Sequence changes in a minibinder against a PilZ domain-containing protein

The target was a PilZ domain-containing protein, possibly a single domain of it, from unclassified Elusimicrobiota.

Target sequence: MSERLYDSYERKYKRASTAILLDMAPVDSLTRKSRGCIVDLSLGGMAVESETDYKMDREILLSINLPIRITGKIVRKEWNTQENLYNYGIEYTKISFFDKLRLKKYVKTLIKLLTGARS

Starting binder, the first baseline: SKEEALAFVLRVFRALQLLEDSGDPEYADAGKTKDKFNKALLGAKSIKPLDAQKAAEEFLKKGDPRFKYLAELKAEDVSSPEAVKKFLKRKAAQ

Backbone model:
């Protein structure tokens, strides 16, 4: 089932459209790091573009230079033939209490930066 | 700083997104440019925000001359498609 309708439906949730780099590694092979770009970030999941092929349902350690480390599961996978990139939807499965607090603050900051909200 | 580097990259991304969403024929290629911008970020030296900013600056420098001024965006300039266009026209006139 395509997640394209899910992207439209997810406009109901607070998500920050972004361009943030992260490191990705399968939880069962942490030395096999790859690069991704977060294009959508929320408190429950993210959308990531990457050149690396991961299988659906694979658990990935996600590291943002903040630092925040999150374990997530690939729940959506789509190939972009124009840019030769995978588009992944990732649902978070494991995040420490302190990293969740950092993520919440970070998402709030991103929303302010993107909307220009000040004062 | 890390926050300034992050804000830089996000403003460039947001401006291209706003131009794409506007549907303006003058910027019909903004969506394709946005996708190429994201791909260029993958080539950064590291995931550090400063390295992402450097990759973004190189992309803008080597790319479409209309968009080189996106390196100078401020928060108010990305509040709407109209704000982005006004910014770009003002910079082109300098």
């Amino acid at each position: 089932m395509s997640e394209r309708l899910y992207d439209s439906y997810e406009r109901k949730y607070k998500r920050a459209s972004t361009a943030i780099l992260l490191d990705m590694a399968p939880v069962d092979s942490l030395t096999r790091k790859s690069r991704g770009c977060i294009v959508d970030l929320s408190l429950g999941g993210m959308a990531v573009e990457s050149e690396t092929d991961y299988k659906m349902d694979r658990e990935i350690l996600l590291s943002i230079n903040l630092p925040i480390r999150i374990t997530g599961k690939i729940v959506r996978k789509e190939w972009n033939t124009q840019e030769n990139l995978y588009n992944y939807g990732i649902e978070y499965t494991k995040i420490s209490f302190f990293d969740k607090l950092r993520l919440k603050k970070y998402v709030k900051t991103l929303i302010k930066l993107l909307t220009g909200a000040r004062s | 700083s890390k926050e300034e580097a992050l804000a830089f990259v996000l403003r460039v991304f947001r401006a291209l997104q706003l131009l794409e969403d506007s549907g303006d024929p003058e910027y019909a290629d903004a969506g394709k440019t946005k996708d190429k911008f994201n791909k260029a970020l993958l080539g950064a030296k590291s995931i550090k925000p400063l390295d992402a900013q450097k990759a973004a600056e190189e992309f803008l420098k080597k790319g479409d001359p209309r968009f080189k001024y996106l390196a100078e965006l401020k928060a108010e300039d990305v509040s709407s498609p109209e704000a982005v266009k006004k910014f770009l026209k003002r910079k082109a006139a300098q």

All structures were computer models, and their effects on binding were predicted rather than measured.

1. The first design combined K36I, L41S and K45R. Binder Leu41 had packed on target Ala19, while Lys36 and Lys45 had grazed target Glu83 and Arg35, respectively. The changes were predicted to be very harmful. No reliable binding arrangement emerged, possibly because small, polar serine could not replace leucine's hydrophobic bulk.

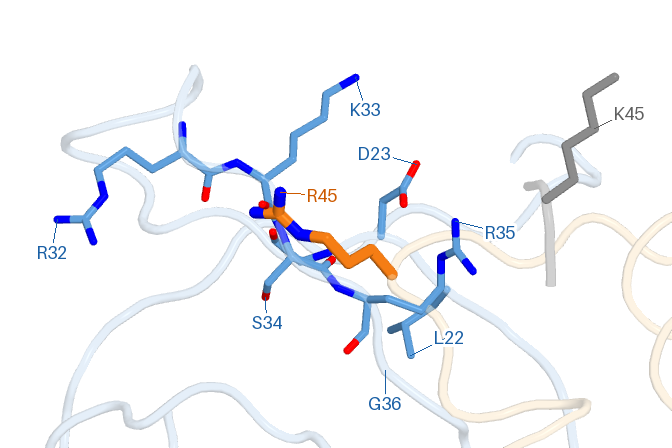
K45R overlaid on the baseline pose near target Lys33, Ser34 and Arg35, with the old side chain gray, the new one orange and target residues blue. Throughout, dashed lines are the polar contacts of just the one model drawn; a bond that most other predictions lack is treated as absent in the text.

2. L6I and L41I replaced binder leucines resting on target Tyr106 and Ala19, respectively. This design came out far behind in the prediction. Both contacts survived and Ile6 also reached target Leu66, so the contacts did not explain the loss. Isoleucine, branched close to the backbone, may have suited these helices less well.

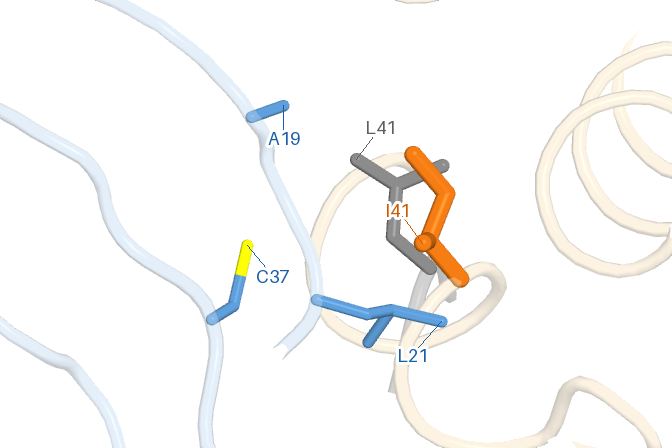
L41I beside target Ala19, Leu21 and Cys37.

3. R14Y, K39N and L41D were made together. Binder Arg14 had lain against target Leu114, and Leu41 against Ala19. Lys39 had hydrogen-bonded to the target's Glu83 backbone and packed on Glu83 and Leu85. The modelled interface deteriorated severely. The binder could not be placed with confidence, perhaps because asparagine lacked lysine's reach and aspartate brought charge to a nonpolar contact.

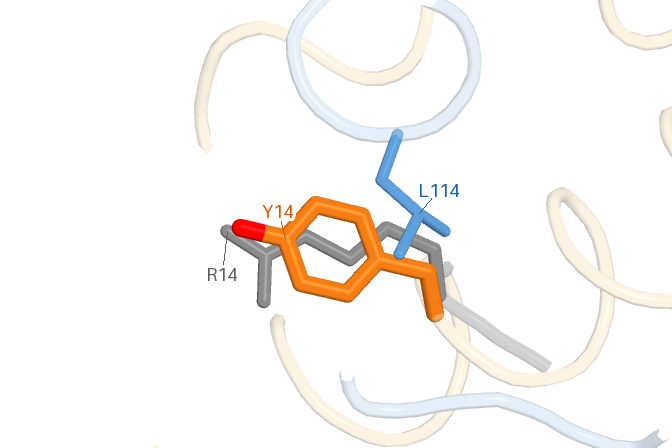
R14Y overlaid on the baseline pose near target Leu114.

4. N38D, L41F and L42K altered the binder's second helix. Asn38 had touched target Cys37 and Leu41 target Ala19, while Leu42 had covered the target strand from Arg35 to Cys37, hydrogen-bonding to Arg35 through its own backbone. The set was expected to reduce affinity sharply. No dependable pose was found; an acid near target Glu49 or disturbed leucine packing could have been responsible.

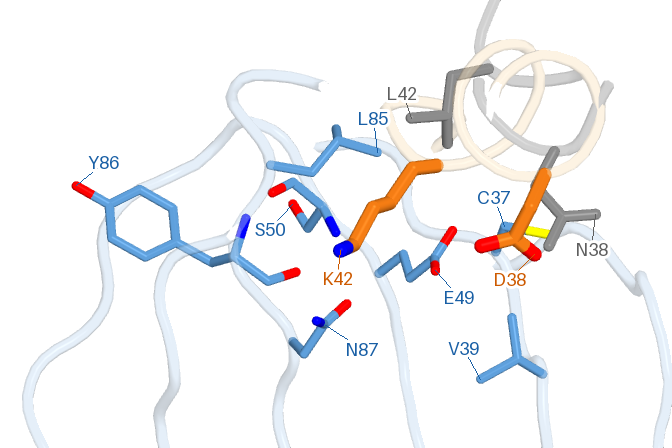
N38D and L42K overlaid on the baseline pose near target Cys37, Val39 and Glu49.

5. D35R was paired with L50E. Binder Asp35 had packed on target Glu83, close to the like charge of Glu49, whereas Leu50 had made no stable target contact. The pair was predicted to be helpful and became the baseline. Arg35 still lay against Glu83, and Glu50 stayed clear of the target. Relief of charge repulsion was a likely reason, although neither change was tested alone.

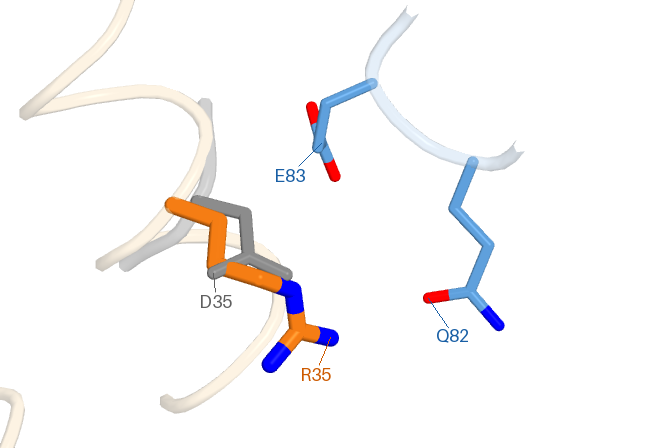
D35R beside target Gln82 and Glu83.

6. L41I and L42Q replaced binder Leu41, now against target Ala19 and Leu21, and Leu42, on target Arg35, Gly36 and Cys37. The design fell behind in the prediction. Both new residues kept these partners, leaving no clear explanation in the contacts. Polar glutamine may have suited the strand poorly, or isoleucine may have been costly at position 41.

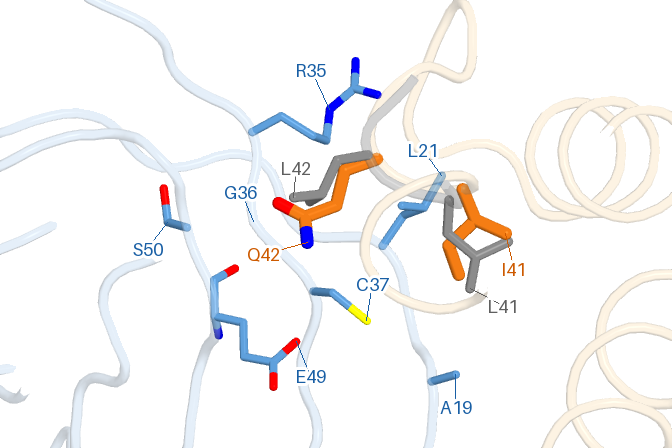
L42Q and L41I with target Ala19, Leu21 and Arg35 to Cys37.

7. N38R and G43K came next. Binder Asn38 had packed only on target Cys37, and Gly43 had lacked a lasting contact. The modelled interface improved, and both changes entered the baseline. Arg38 hydrogen-bonded to target Ser17 and the Thr18 backbone and packed on Cys37, Val39 and Glu49, while Lys43 brushed target Glu51. Arginine's length and hydrogen-bonding tip probably let it span this partly acidic surface.

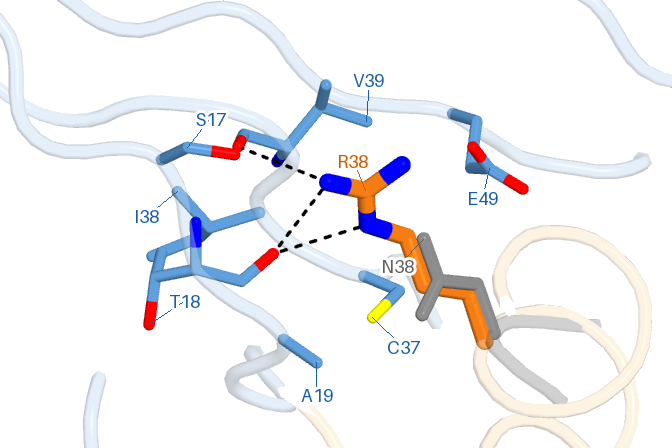
N38R among target Ser17, Thr18, Cys37, Val39 and Glu49.

8. K2E and K48S removed binder lysines that had skimmed target Asn65 and, for Lys2, Leu66. The changes were predicted to be harmless but brought no gain, so the baseline stood. Glu2 still grazed Asn65 and Ser48 made no regular contact, suggesting that these peripheral positions contributed little.

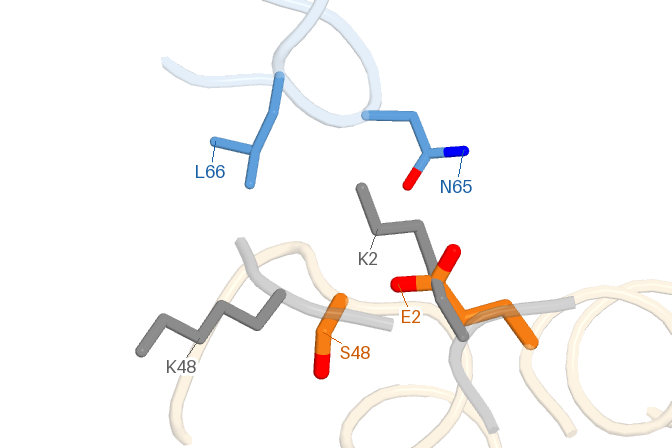
K2E and K48S near target Asn65 and Leu66.

9. R14V was combined with K39R. Binder Arg14 had packed on target Leu114 and hydrogen-bonded to its backbone; Lys39 had done likewise with Glu83, also touching Leu85. Predicted affinity was about unchanged, and neither change was kept. Val14 lost the hydrogen bond but packed on target Leu113 and Leu114. Arg39 preserved lysine's contacts and added a salt bridge to Glu83, so gains and losses may have balanced.

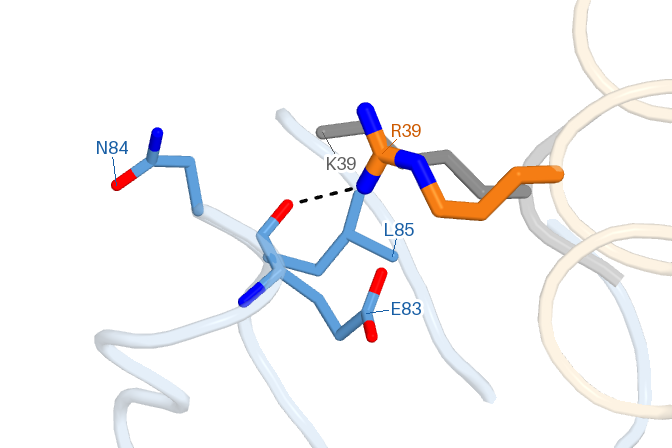
K39R beside target Glu83, Asn84 and Leu85.

10. R38N and K48L replaced binder Arg38, with its contacts to target Ser17, Thr18, Cys37, Val39 and Glu49, and Lys48, which had grazed Asn65. This was predicted to be harmful. Asn38 reached only Cys37, while Leu48 brushed Asn65 as before. Since position 48 had tolerated serine, the lost arginine was the likelier cause.

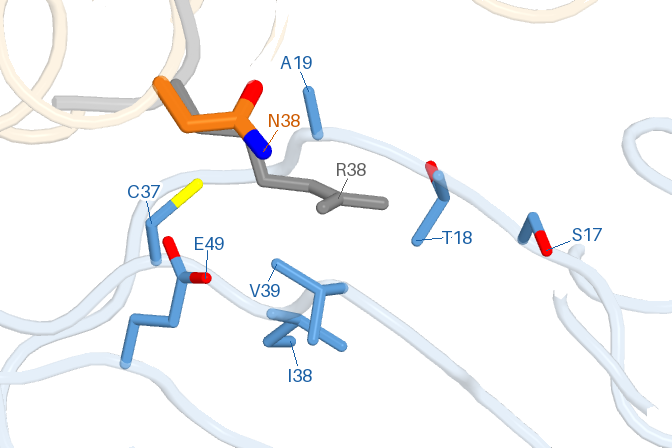
R38N among target Ser17, Thr18, Cys37, Val39 and Glu49.

11. R38K and L41E changed binder Arg38, hydrogen-bonded to target Ser17 and Thr18, and Leu41, packed on target Ala19 and Leu21. The modelled interface deteriorated. The binder shifted, and Lys38 formed salt bridges with target Glu49 and Glu83 but lost arginine's hydrogen bonds. Glu41 made only glancing contacts. Charge pairing apparently could not make up for the lost fit.

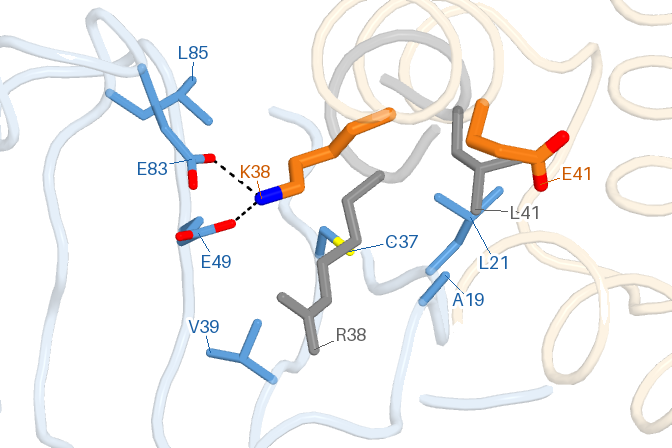
R38K and L41E with target Ala19, Leu21, Glu49 and Glu83.

12. This design carried L6W, R35Y and A44D. Binder Leu6 had packed on target Tyr106, binder Arg35 had formed a salt bridge with Glu83, and the Ala44 backbone had hydrogen-bonded to target Arg35. A large drop in affinity was expected. Trp6 added packing on target Ile20 and Leu21 and a hydrogen bond to Tyr106, and Asp44 kept the backbone bond. However, Tyr35 lost the salt bridge and the binder moved, perhaps displaced by tryptophan's bulk.

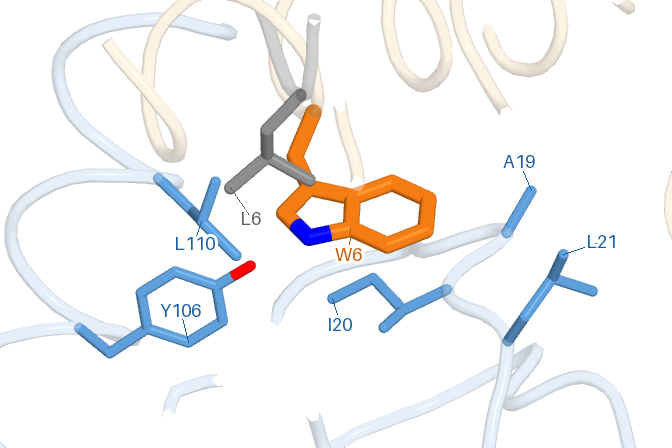
L6W among target Ile20, Leu21, Tyr106 and Leu110.

13. R14V and L41E were then paired, replacing binder Arg14, against target Leu114, and Leu41, against Ala19 and Leu21. In the prediction, the design finished far behind. Val14 still packed on Leu114 without the hydrogen bond, but Glu41 only skimmed target Leu21 and Arg35. Because R14V had been tolerated in design 9, the acid in a hydrophobic position was the stronger suspect.

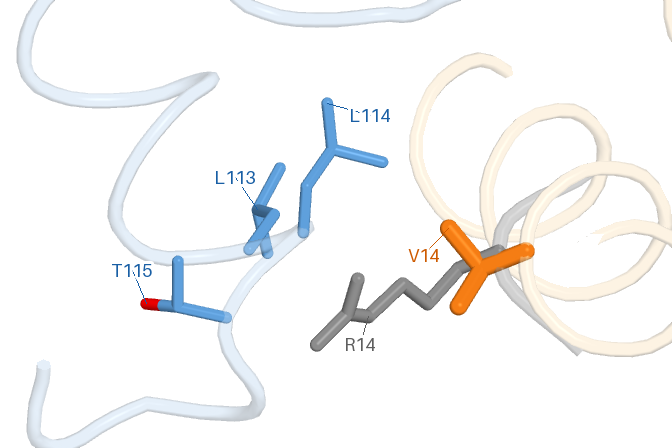
R14V beside target Leu113, Leu114 and Thr115.

14. R38M, K39R and L41I were introduced together. Binder Arg38 had stretched from target Ser17 to Glu49, Lys39 had held Glu83 and Leu85, and Leu41 had rested on Ala19 and Leu21. The combination was expected to reduce affinity. In a shifted pose, Met38 packed only on target Cys37, and Arg39 and Ile41 made only faint contact. Methionine's lack of a polar tip may have loosened the helix's hold.

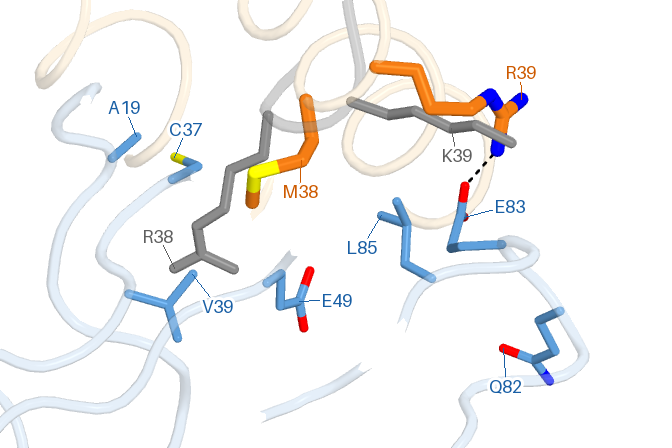
R38M and K39R with target Cys37, Glu49, Glu83 and Leu85.

15. K39L and P49K replaced binder Lys39, engaged with target Glu83 and Leu85, and Pro49, packed on target Asn65. The pair came out behind in the prediction. Lys49 hydrogen-bonded to the Asn65 backbone, while Leu39 retained only Leu85. Leucine's side chain cannot donate a hydrogen bond, and losing Glu83 plausibly outweighed the gain.

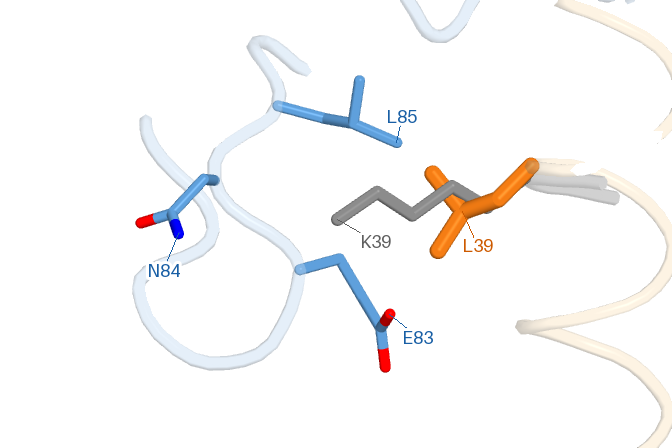
K39L beside target Glu83, Asn84 and Leu85.

16. L10V, R38W and S79W were combined. Binder Leu10 had packed on target Leu110 and Leu113, Arg38 had hydrogen-bonded to Ser17 and Thr18, and Ser79 had grazed Gly116. The modelled interface deteriorated greatly. The binder shifted, putting Val10 on target Thr18, Ala19 and Leu114, and the Trp79 backbone against Tyr9. Trp38 packed on target Cys37, Glu49, Glu51 and Leu85 without arginine's hydrogen bonds, and may have crowded out binder Lys39, which lost its contacts.

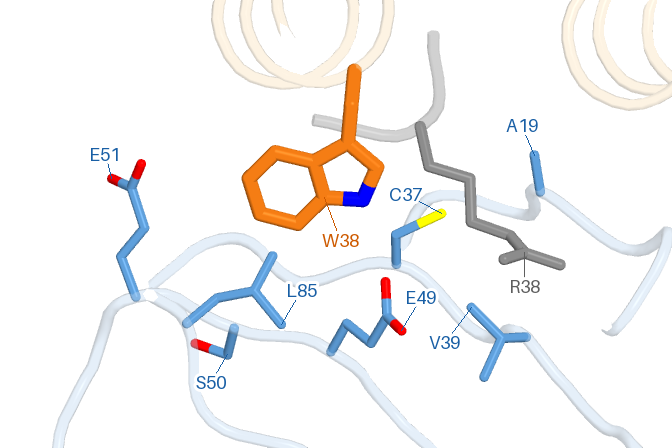
R38W among target Cys37, Glu49, Glu51 and Leu85.

17. F13W and R35Q changed binder Phe13, lying across target Ser17, Thr18 and Ala19, and binder Arg35, salt-bridged to Glu83. They were predicted to be harmful. Trp13 hydrogen-bonded to Ser17 and packed on Thr18 and Ala19, but Gln35 lost the salt bridge and binder Lys39 lost its packing. A looser hold around Glu83 was a possible cause.

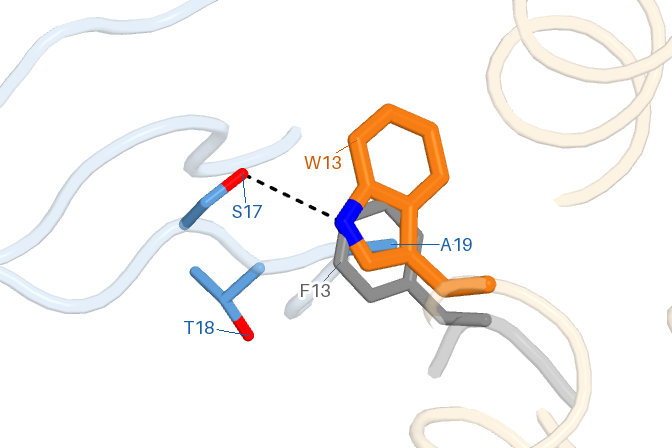
F13W beside target Ser17, Thr18 and Ala19.

18. K2S and L42M replaced binder Lys2, grazing target Asn65 and Leu66, and Leu42, covering target Arg35 to Cys37 and Leu85. The design came out level in the prediction and was not adopted. Ser2 had no persistent contact, and Met42 reproduced leucine's contacts, presumably through similar size and hydrophobicity.

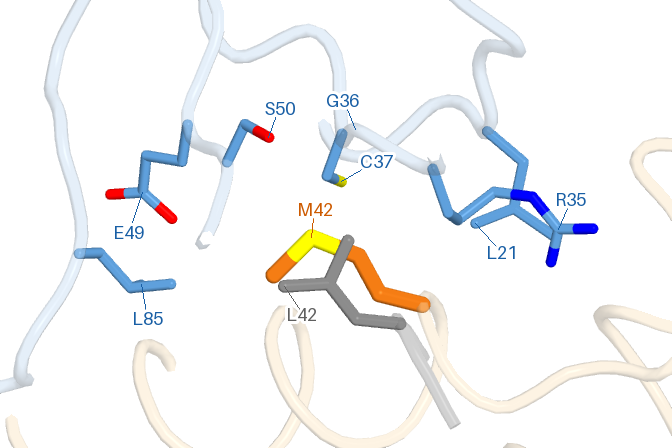
L42M with target Arg35, Gly36, Cys37 and Leu85.

19. F13N, Q53M and S79K were made together. Binder Phe13 had packed on target Ser17 to Ala19, Gln53 had lacked a stable contact, and Ser79 had brushed target Gly116. The set was expected to enhance affinity and became the baseline. Asn13 packed on Ala19 and hydrogen-bonded to the Thr18 backbone, a partner that binder Arg38 gave up while gaining a salt bridge to Glu49. Met53 stayed off the target and Lys79 grazed Thr115. A small polar residue may have suited this loop, though F13N was not isolated.

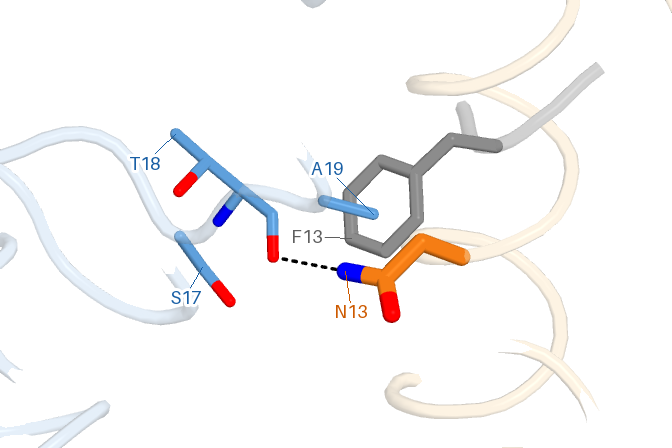
F13N beside target Ser17, Thr18 and Ala19.

Design 19 was the best overall and came out far ahead of the start in the prediction, with a confidently modelled interface. It carried F13N, D35R, N38R, G43K, L50E, Q53M and S79K.

Final binder: SKEEALAFVLRVNRALQLLEDSGDPEYADAGKTKRKFRKALLKAKSIKPEDAMKAAEEFLKKGDPRFKYLAELKAEDVKSPEAVKKFLKRKAAQ

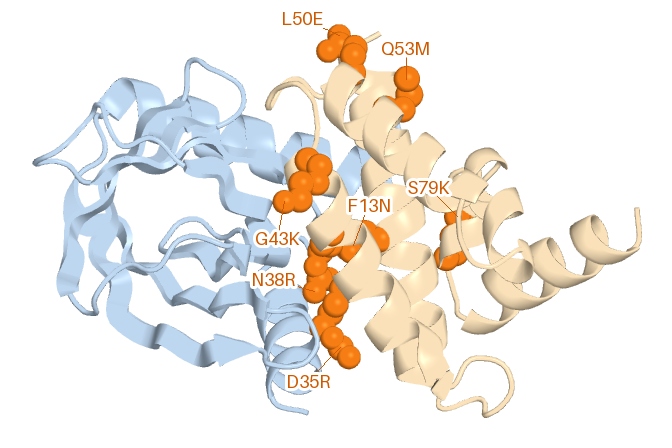
The final complex, with the target pale blue, the binder pale orange and side chains differing from the start as orange spheres.

The predictions favored long, basic side chains on the binder's second helix, facing the target's acidic residues: Arg35 and Lys39 at Glu83, Arg38 at Glu49 and Lys43 at Glu51. Arginine appeared particularly suited to position 38, where designs with asparagine, aspartate, lysine, methionine or tryptophan all fared worse.

They also favored hydrophobic packing, with binder Leu6, Ala7 and Leu10 on the target helix around Leu113, Ile47 around target Leu21, and leucine or methionine at 42 over target Arg35 to Cys37. The backbones of binder residues 42 and 44 hydrogen-bonded to target Arg35, and the best design placed Asn13 against the target's Thr18 backbone.

The predictions disfavored acids at binder positions 35 and 38, tryptophan at 6 or 38, and every tested replacement of Leu41. Because changes always came in groups, these preferences remained inferences.